Designing a minibinder against a Mut7-C RNase domain protein

The target is a Mut7-C RNase domain-containing protein from Actinomycetes, and the sequence used here may be just one domain of it.

Target sequence: MVEVRAVRRPEPLPDGWPPRFLLDVHLGGLARRMRLVGLDTAYRNDLDDPVLVEVANAGRRLLLTQDRGLLRRRALWRGAFVRGARPDEQLADVLSRFAPPLAPWSRCLSCNGVLVDVPKADVEHALRPGTRRSYDTFTRCPDCGRVYWPGAHRERLDAVVAAAERATGG

The site is made mostly of loops and helices. It has an arginine-rich region, a cluster of aspartates, and a stretch of valine, histidine and glycines. The binder is a 76-residue miniprotein that meets this surface mainly with its second and third helices.

Starting binder: MKTLAEKAIEYAQSEEDHSLADARAVLSRISEIFDYLESKAHEGSDEIEKQIDEYQYAKAQLLLLIKRLKKEEAAQ

Structure prediction before any mutation:
Amino acid sequence: MVEVRAVRRPEPLPDGWPPRFLLDVHLGGLARRMRLVGLDTAYRNDLDDPVLVEVANAGRRLLLTQDRGLLRRRALWRGAFVRGARPDEQLADVLSRFAPPLAPWSRCLSCNGVLVDVPKADVEHALRPGTRRSYDTFTRCPDCGRVYWPGAHRERLDAVVAAAERATGG
Amino acid sequence: MKTLAEKAIEYAQSEEDHSLADARAVLSRISEIFDYLESKAHEGSDEIEKQIDEYQYAKAQLLLLIKRLKKEEAAQ
């Protein structure tokens, strides 16, 4: 049984698959995790409900929320209720229901931008000396400038990725 | 010994009367700390990521409270 089919799957249009998401204001922690595992996840904590619906519809994004009143709005194109009190539970719920393709470490955790490989020289000025000495491979979000690299102390984030891959069957 | 995030969660979940102005002030303070922690996320510290998670949870509780307060104000 695939619960993702209880929510109208986006049309199998090339532009509409994999699913793209918009998260309600209270789901910022979930948004960060969805971005970590590579899902195109829009999030703004400053939008009122009518604007959230407009943005979700215009962008053809599945609106995720824990506010059932928002889901009853007739104008809403597609939405789903997210179960779970904490972001880890919420992520598990989303992944079990939608089974989206994952691309860990491909998107900025802060702004959803698609990360690009950059030469060390382009970011070296912003690195701490230890990082400059120890790492040679970097990505950067072109939208907000945040820099990422492998081998950081990130066991907590790696655990989230591992759990997500198990939840989607790998 | 409660962190500011823990205190904010307790405030947001309490049965006391809340004002929209107070809830927004608490959210503003929590958001400043979250922004600082997120600016340090690139250092790759598991402790920083744990704090990011706790402050994001606090923000979520405050945003839910604010959403409720706005609905109550509109219904008057």

Every structure and binding outcome here comes from computation, and none has been measured. Each variant is built from the best design so far, called the reference, and compared with it.

1. Q: Suppose we mutate the binder's glutamate 49 to aspartate. What happens to binding? A: Predicted binding decreases. In helix 3, Glu49 forms a salt bridge with target Arg32 and rests against target Arg156 and Leu157. Aspartate keeps only the Leu157 contact, and binder Tyr57 also loses touch with target Arg86. The charge is unchanged, so the likely problem is reach, since aspartate is one carbon shorter. The starting design remains the reference.

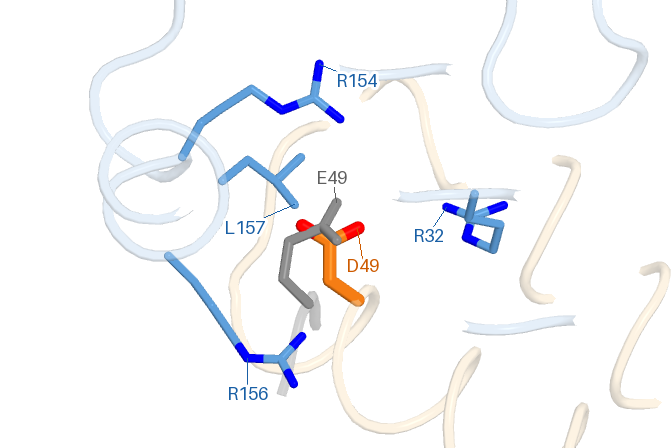
Glutamate 49 to aspartate, with the old side chain in gray, the new one in orange, and target Arg32, Arg154, Arg156 and Leu157 in blue. Here and below, any dashes link polar atoms that lie close in one sampled model; a bond that most other predictions lack is treated as absent in the text.

2. Q: Would glutamate 38 to glutamine, with serine 45 to threonine, hurt how the binder sticks? A: Yes, it is predicted to hurt. In helix 2, Glu38 makes a salt bridge with target Arg32 and hydrogen bonds with target Ser110 and Arg146. Glutamine hydrogen-bonds to Arg32 and Ser110 but has no charge. In the binder's loop, Thr45 gains a backbone hydrogen bond with target His153. The lost charge pair may outweigh that gain, though the mutations are not tested separately. Neither is kept.

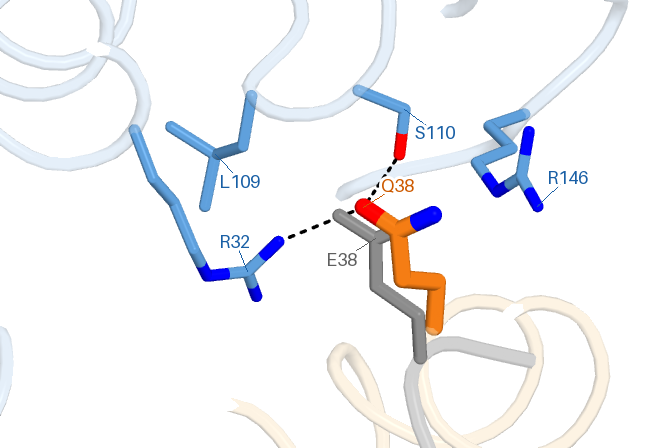
Glutamate 38 to glutamine, beside target Arg32, Ser110 and Arg146.

3. Q: Would leucine 63 to phenylalanine, plus lysine 67 to arginine, help or hurt the interaction? A: Help, according to the prediction. Both sit in helix 3. Leu63 touches target Val25, while the larger ring also reaches target His26 and Asn45. Arg67 retains lysine's salt bridges with target Asp24, Asp49 and Asp67, and its broad charged group may suit that cluster. Either mutation could be responsible, and both enter the reference.

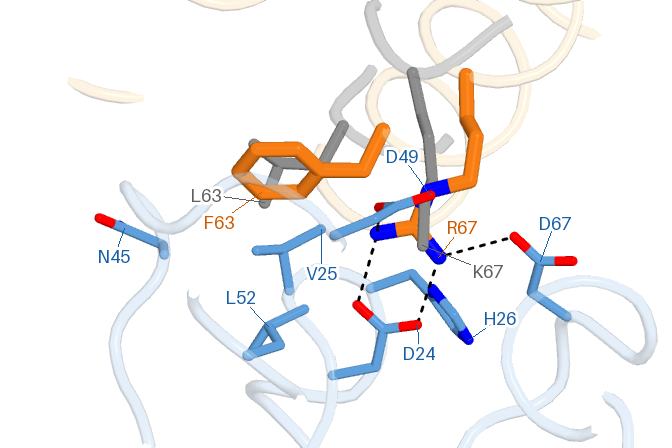
Leucine 63 to phenylalanine and lysine 67 to arginine, with target Asp24, Val25, His26, Asn45, Asp49 and Asp67.

4. Q: Is binding better after glutamine 56 to glutamate, or not? A: Not better; it is computed to be about the same. Gln56, in helix 3, lies against target Gly28 and Gly29 and hydrogen-bonds to the Gly28 backbone. Glutamate adds a bond to the Gly29 backbone, but binder Lys70 loses its salt bridge with target Asp48. The changes may offset each other, and the reference stands.

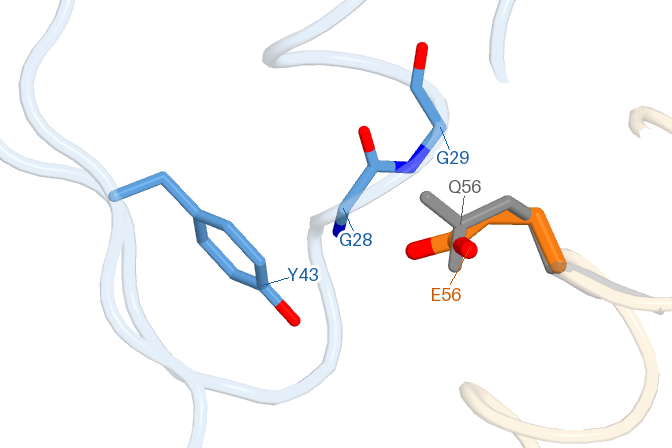
Glutamine 56 to glutamate, near target Gly28, Gly29 and Tyr43.

5. Q: Can you say whether glutamate 43 to methionine, with leucine 64 to glycine, hurts or helps? A: It hurts predicted binding badly. Met43, in helix 2, still touches target Arg128 but cannot form glutamate's salt bridge with it. Gly64 gives up most of leucine's contact with target His26, and glycine also tends to destabilize helices. Both losses could contribute, and the variant is dropped.

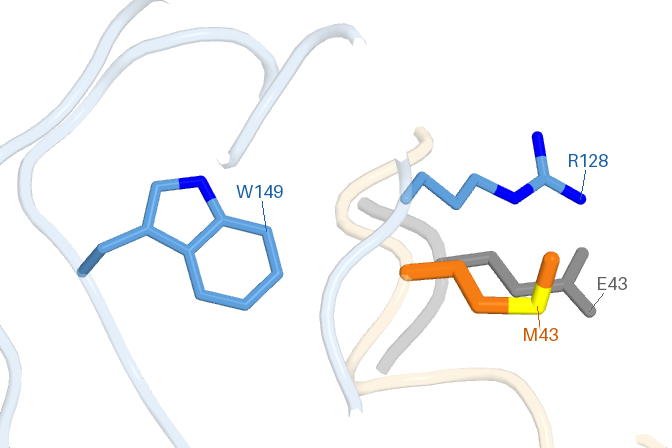
Glutamate 43 to methionine, with target Arg128 and Trp149.

6. Q: Rank serine 45 to lysine, plus lysine 50 to tyrosine, against the reference: which binds more strongly? A: Neither; they look equivalent in the model. The loop residue Ser45 only grazes target His153, and lysine there brings a positive charge near target Arg128. In helix 3, Tyr50 leans on target Arg156 as Lys50 does, which may be why it is tolerated. Neither mutation is carried forward.

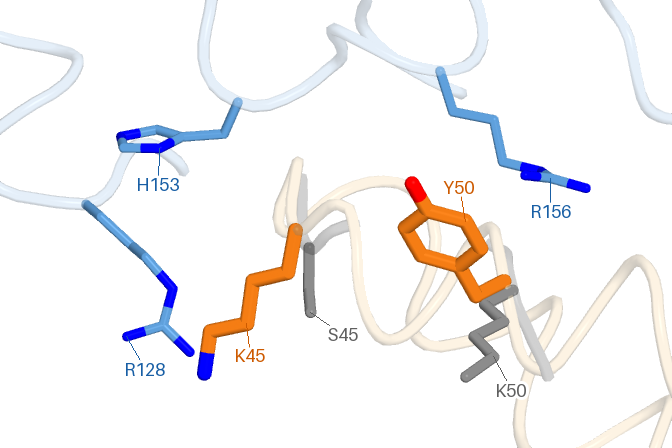
Serine 45 to lysine and lysine 50 to tyrosine, with target Arg128, His153 and Arg156.

7. Q: Suppose we mutate phenylalanine 63 to tryptophan. What happens to binding? A: It is expected to decrease. Tryptophan meets the same target residues as phenylalanine (Val25, His26 and Asn45), so the contacts do not explain the drop. The bulkier ring may simply fit less comfortably. Phe63 stays.

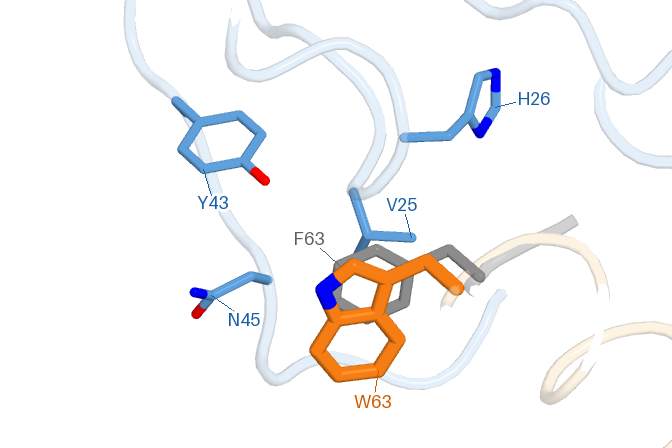
Phenylalanine 63 to tryptophan, beside target Val25, His26, Tyr43 and Asn45.

8. Q: Would leucine 64 to arginine hurt how the binder sticks? A: No, it is actually predicted to help. This helix 3 position lies against target His26. Arginine preserves that contact and adds a hydrogen bond to target Gln66. Its long stem probably stands in for leucine while its polar tip makes a bond that leucine cannot. Arg64 joins the reference.

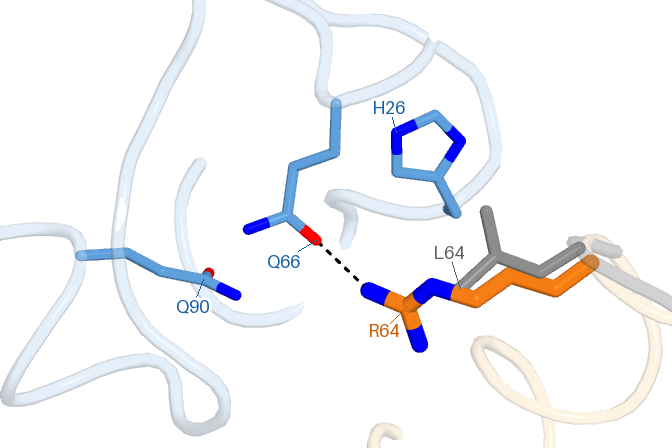
Leucine 64 to arginine, with target His26, Gln66 and Gln90.

9. Q: Would aspartate 46 to glutamine, with arginine 64 to tyrosine, help or hurt? A: Hurt, and by a large predicted margin. Asp46, at the start of helix 3, nestles against target residues His153 to Arg156 and hydrogen-bonds to their backbone. Glutamine keeps only a contact with target Glu155, and binder Lys50 parts from target Arg156. Tyr64 reproduces arginine's contacts with target His26 and Gln66, so position 46 is the likelier cause, though this is unproven. Both mutations are discarded.

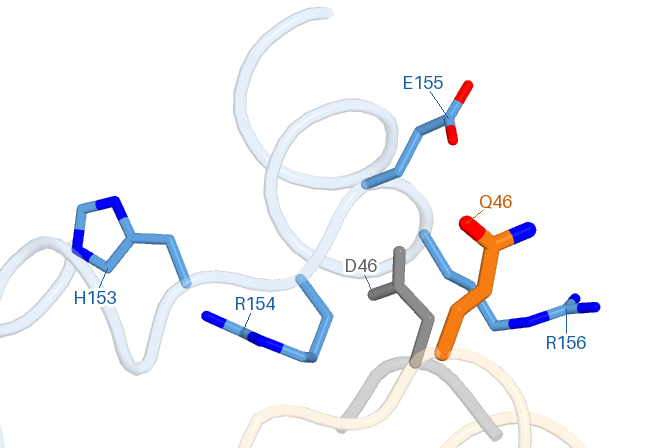
Aspartate 46 to glutamine, beside target His153, Arg154, Glu155 and Arg156.

10. Q: Is binding better after lysine 50 to glutamate, or not? A: It is not; modelled binding is far worse. An acid near target Arg156 sounds attractive, yet Glu50 hardly reaches the residue that lysine rests on. Binder Asp46, a helical turn away, also loses contacts with target Arg154 and Glu155. Another negative charge among the binder's Asp46, Glu49 and Asp53 may disturb this region. Lys50 is retained.

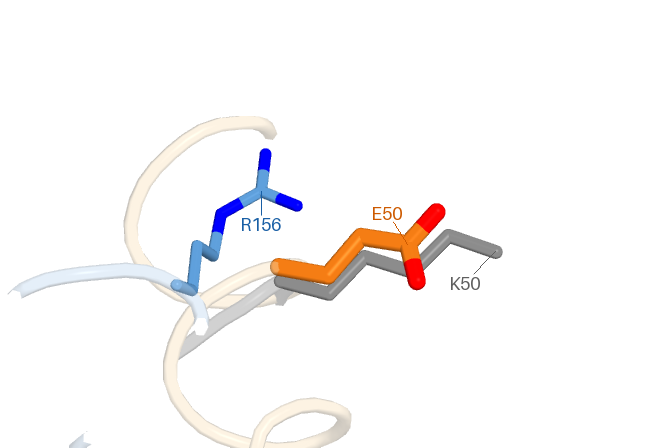
Lysine 50 to glutamate, with target Arg156.

11. Q: Can you say whether glutamate 38 to methionine hurts or helps? A: It hurts predicted binding severely. The variant cannot be placed reliably on the target, so its contacts are unknown. Methionine has no carboxylate to pair with target Arg32 or bond to target Ser110. Together with the earlier glutamine variant, this suggests that the acid matters, and Glu38 stays.

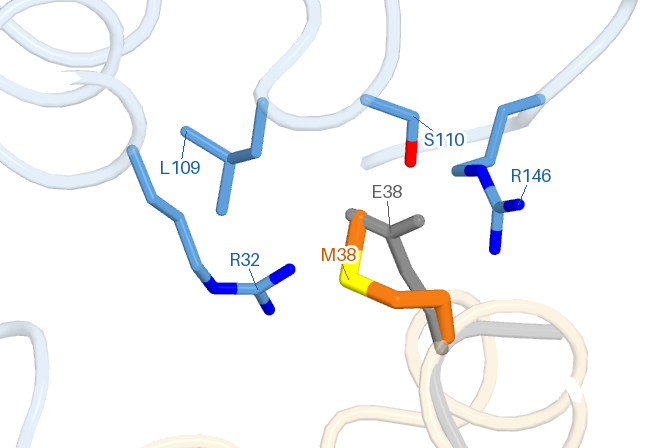
Glutamate 38 to methionine, overlaid on the reference's pose, with target Arg32, Ser110 and Arg146.

12. Q: Rank histidine 42 to isoleucine against the reference: which binds more strongly? A: The reference, by a wide computed margin. In the reference, His42 of helix 2 only brushes target Arg146, Val147 and Trp149, yet isoleucine leaves the binder's placement uncertain. Such light contacts do not explain the loss. A branched, nonpolar side chain may suit this spot poorly, and the mutation is dropped.

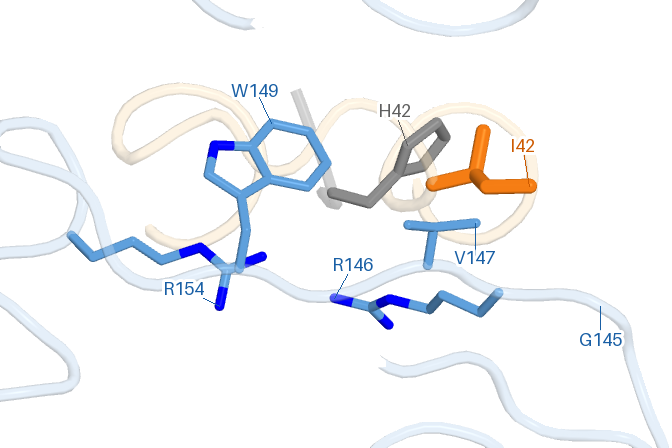
Histidine 42 to isoleucine, near target Arg146, Val147 and Trp149.

13. Q: Suppose we mutate alanine 41 to proline and arginine 67 to glutamine. What happens to binding? A: Predicted binding falls sharply. Gln67 trades the salt bridges with target Asp24, Asp49 and Asp67 for a hydrogen bond to target His26. Binder Lys70 and Lys71 lose their salt bridges too. Position 41 makes little contact either way, but proline may distort helix 2. The two effects cannot be separated, and the reference is unchanged.

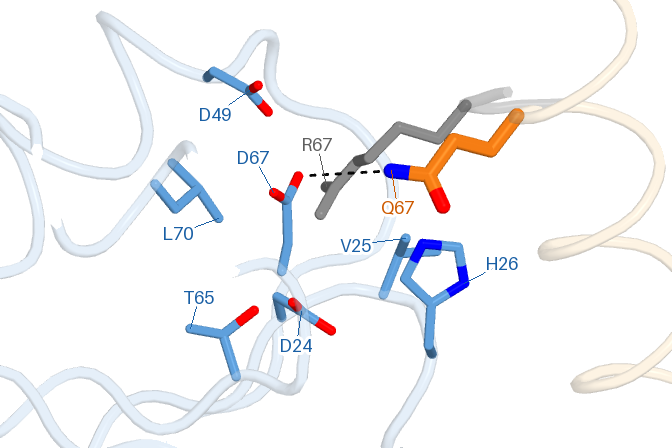
Arginine 67 to glutamine, with target Asp24, His26, Asp49 and Asp67.

14. Q: Would histidine 42 to glutamate, plus glutamine 56 to glutamate, hurt how the binder sticks? A: No, the prediction shows no real effect. Glu42 settles against target Arg146 and hydrogen-bonds to the backbone of target Val147, both of which histidine only skims. Glu56 stays on target Gly28 and Gly29. Since Glu56 alone is also neutral, position 42 appears to accept this polar replacement without benefiting from it. Neither is adopted.

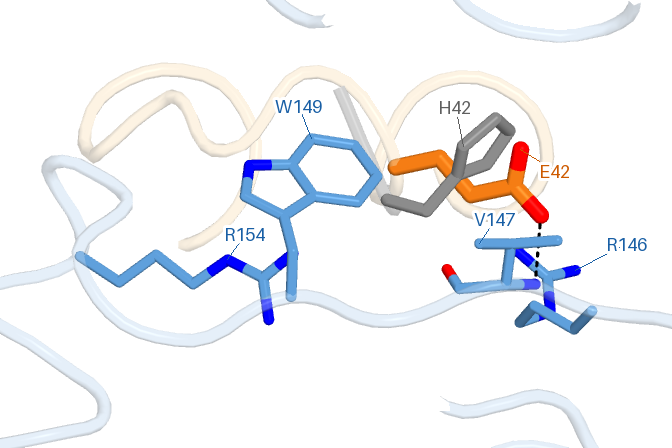
Histidine 42 to glutamate, beside target Arg146, Val147, Trp149 and Arg154.

15. Q: Would alanine 60 to aspartate, with lysine 71 to arginine, help or hurt? A: Help, as modelled. In helix 3, Ala60 touches only target His26. Aspartate extends to target Leu27 and Gly28 and hydrogen-bonds to the backbone of Gly28 and Gly29, which glycine's lack of a side chain probably leaves accessible. Arg71 keeps lysine's salt bridge with target Asp67 and adds one with target Asp49. Elsewhere, binder Tyr57 gains contact with target Pro87, while binder Glu38 and Asp46 lose some contacts. The credit belongs to the pair, and both are kept.

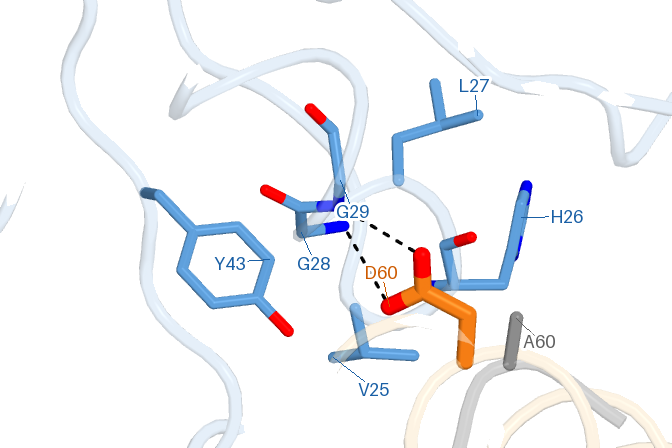
Alanine 60 to aspartate, with target His26, Leu27, Gly28 and Gly29.

This last variant is the best overall and is predicted to bind far better than the start, with a confidently modelled interface. Its new residues are Asp60, Phe63, Arg64, Arg67 and Arg71, all in helix 3.

Final binder: MKTLAEKAIEYAQSEEDHSLADARAVLSRISEIFDYLESKAHEGSDEIEKQIDEYQYAKDQLFRLIRRLKREEAAQ

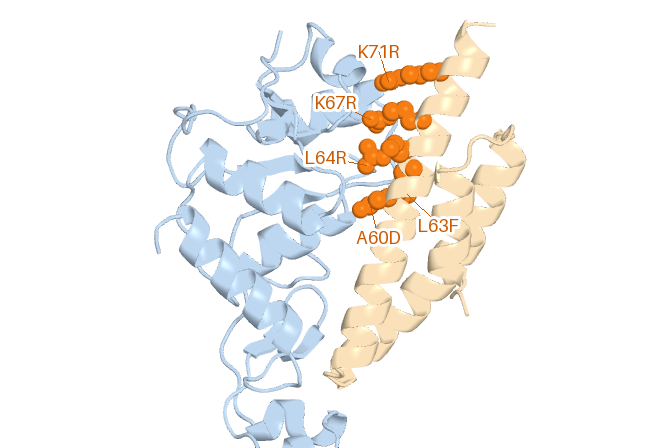
The final complex, with the target in pale blue, the binder in pale orange, and side chains that differ from the start as orange spheres.

What does this target want from a binder? The predictions favor acids facing its arginines: binder Glu38 and Glu49 at target Arg32, binder Glu43 at target Arg128, and binder Asp53, which no variant tests, at target Arg33 and Arg156. They also favor keeping binder Asp46 beside the target backbone around Glu155. Opposite the target's aspartates, they favor positive side chains at binder positions 67, 70 and 71.

Between those charged regions, the best-predicted binder offers polar side chains at 56 and 60 to the target's glycines, phenylalanine at 63 to target Val25, and arginine at 64 to target His26 and Gln66.

The predictions argue against methionine at binder position 38, isoleucine at 42, a shorter acid at 49, glutamate at 50 and tryptophan at 63. On the weaker evidence of paired mutations, they also discourage removing the charge at 43, 46 or 67, and placing proline at 41 or glycine at 64.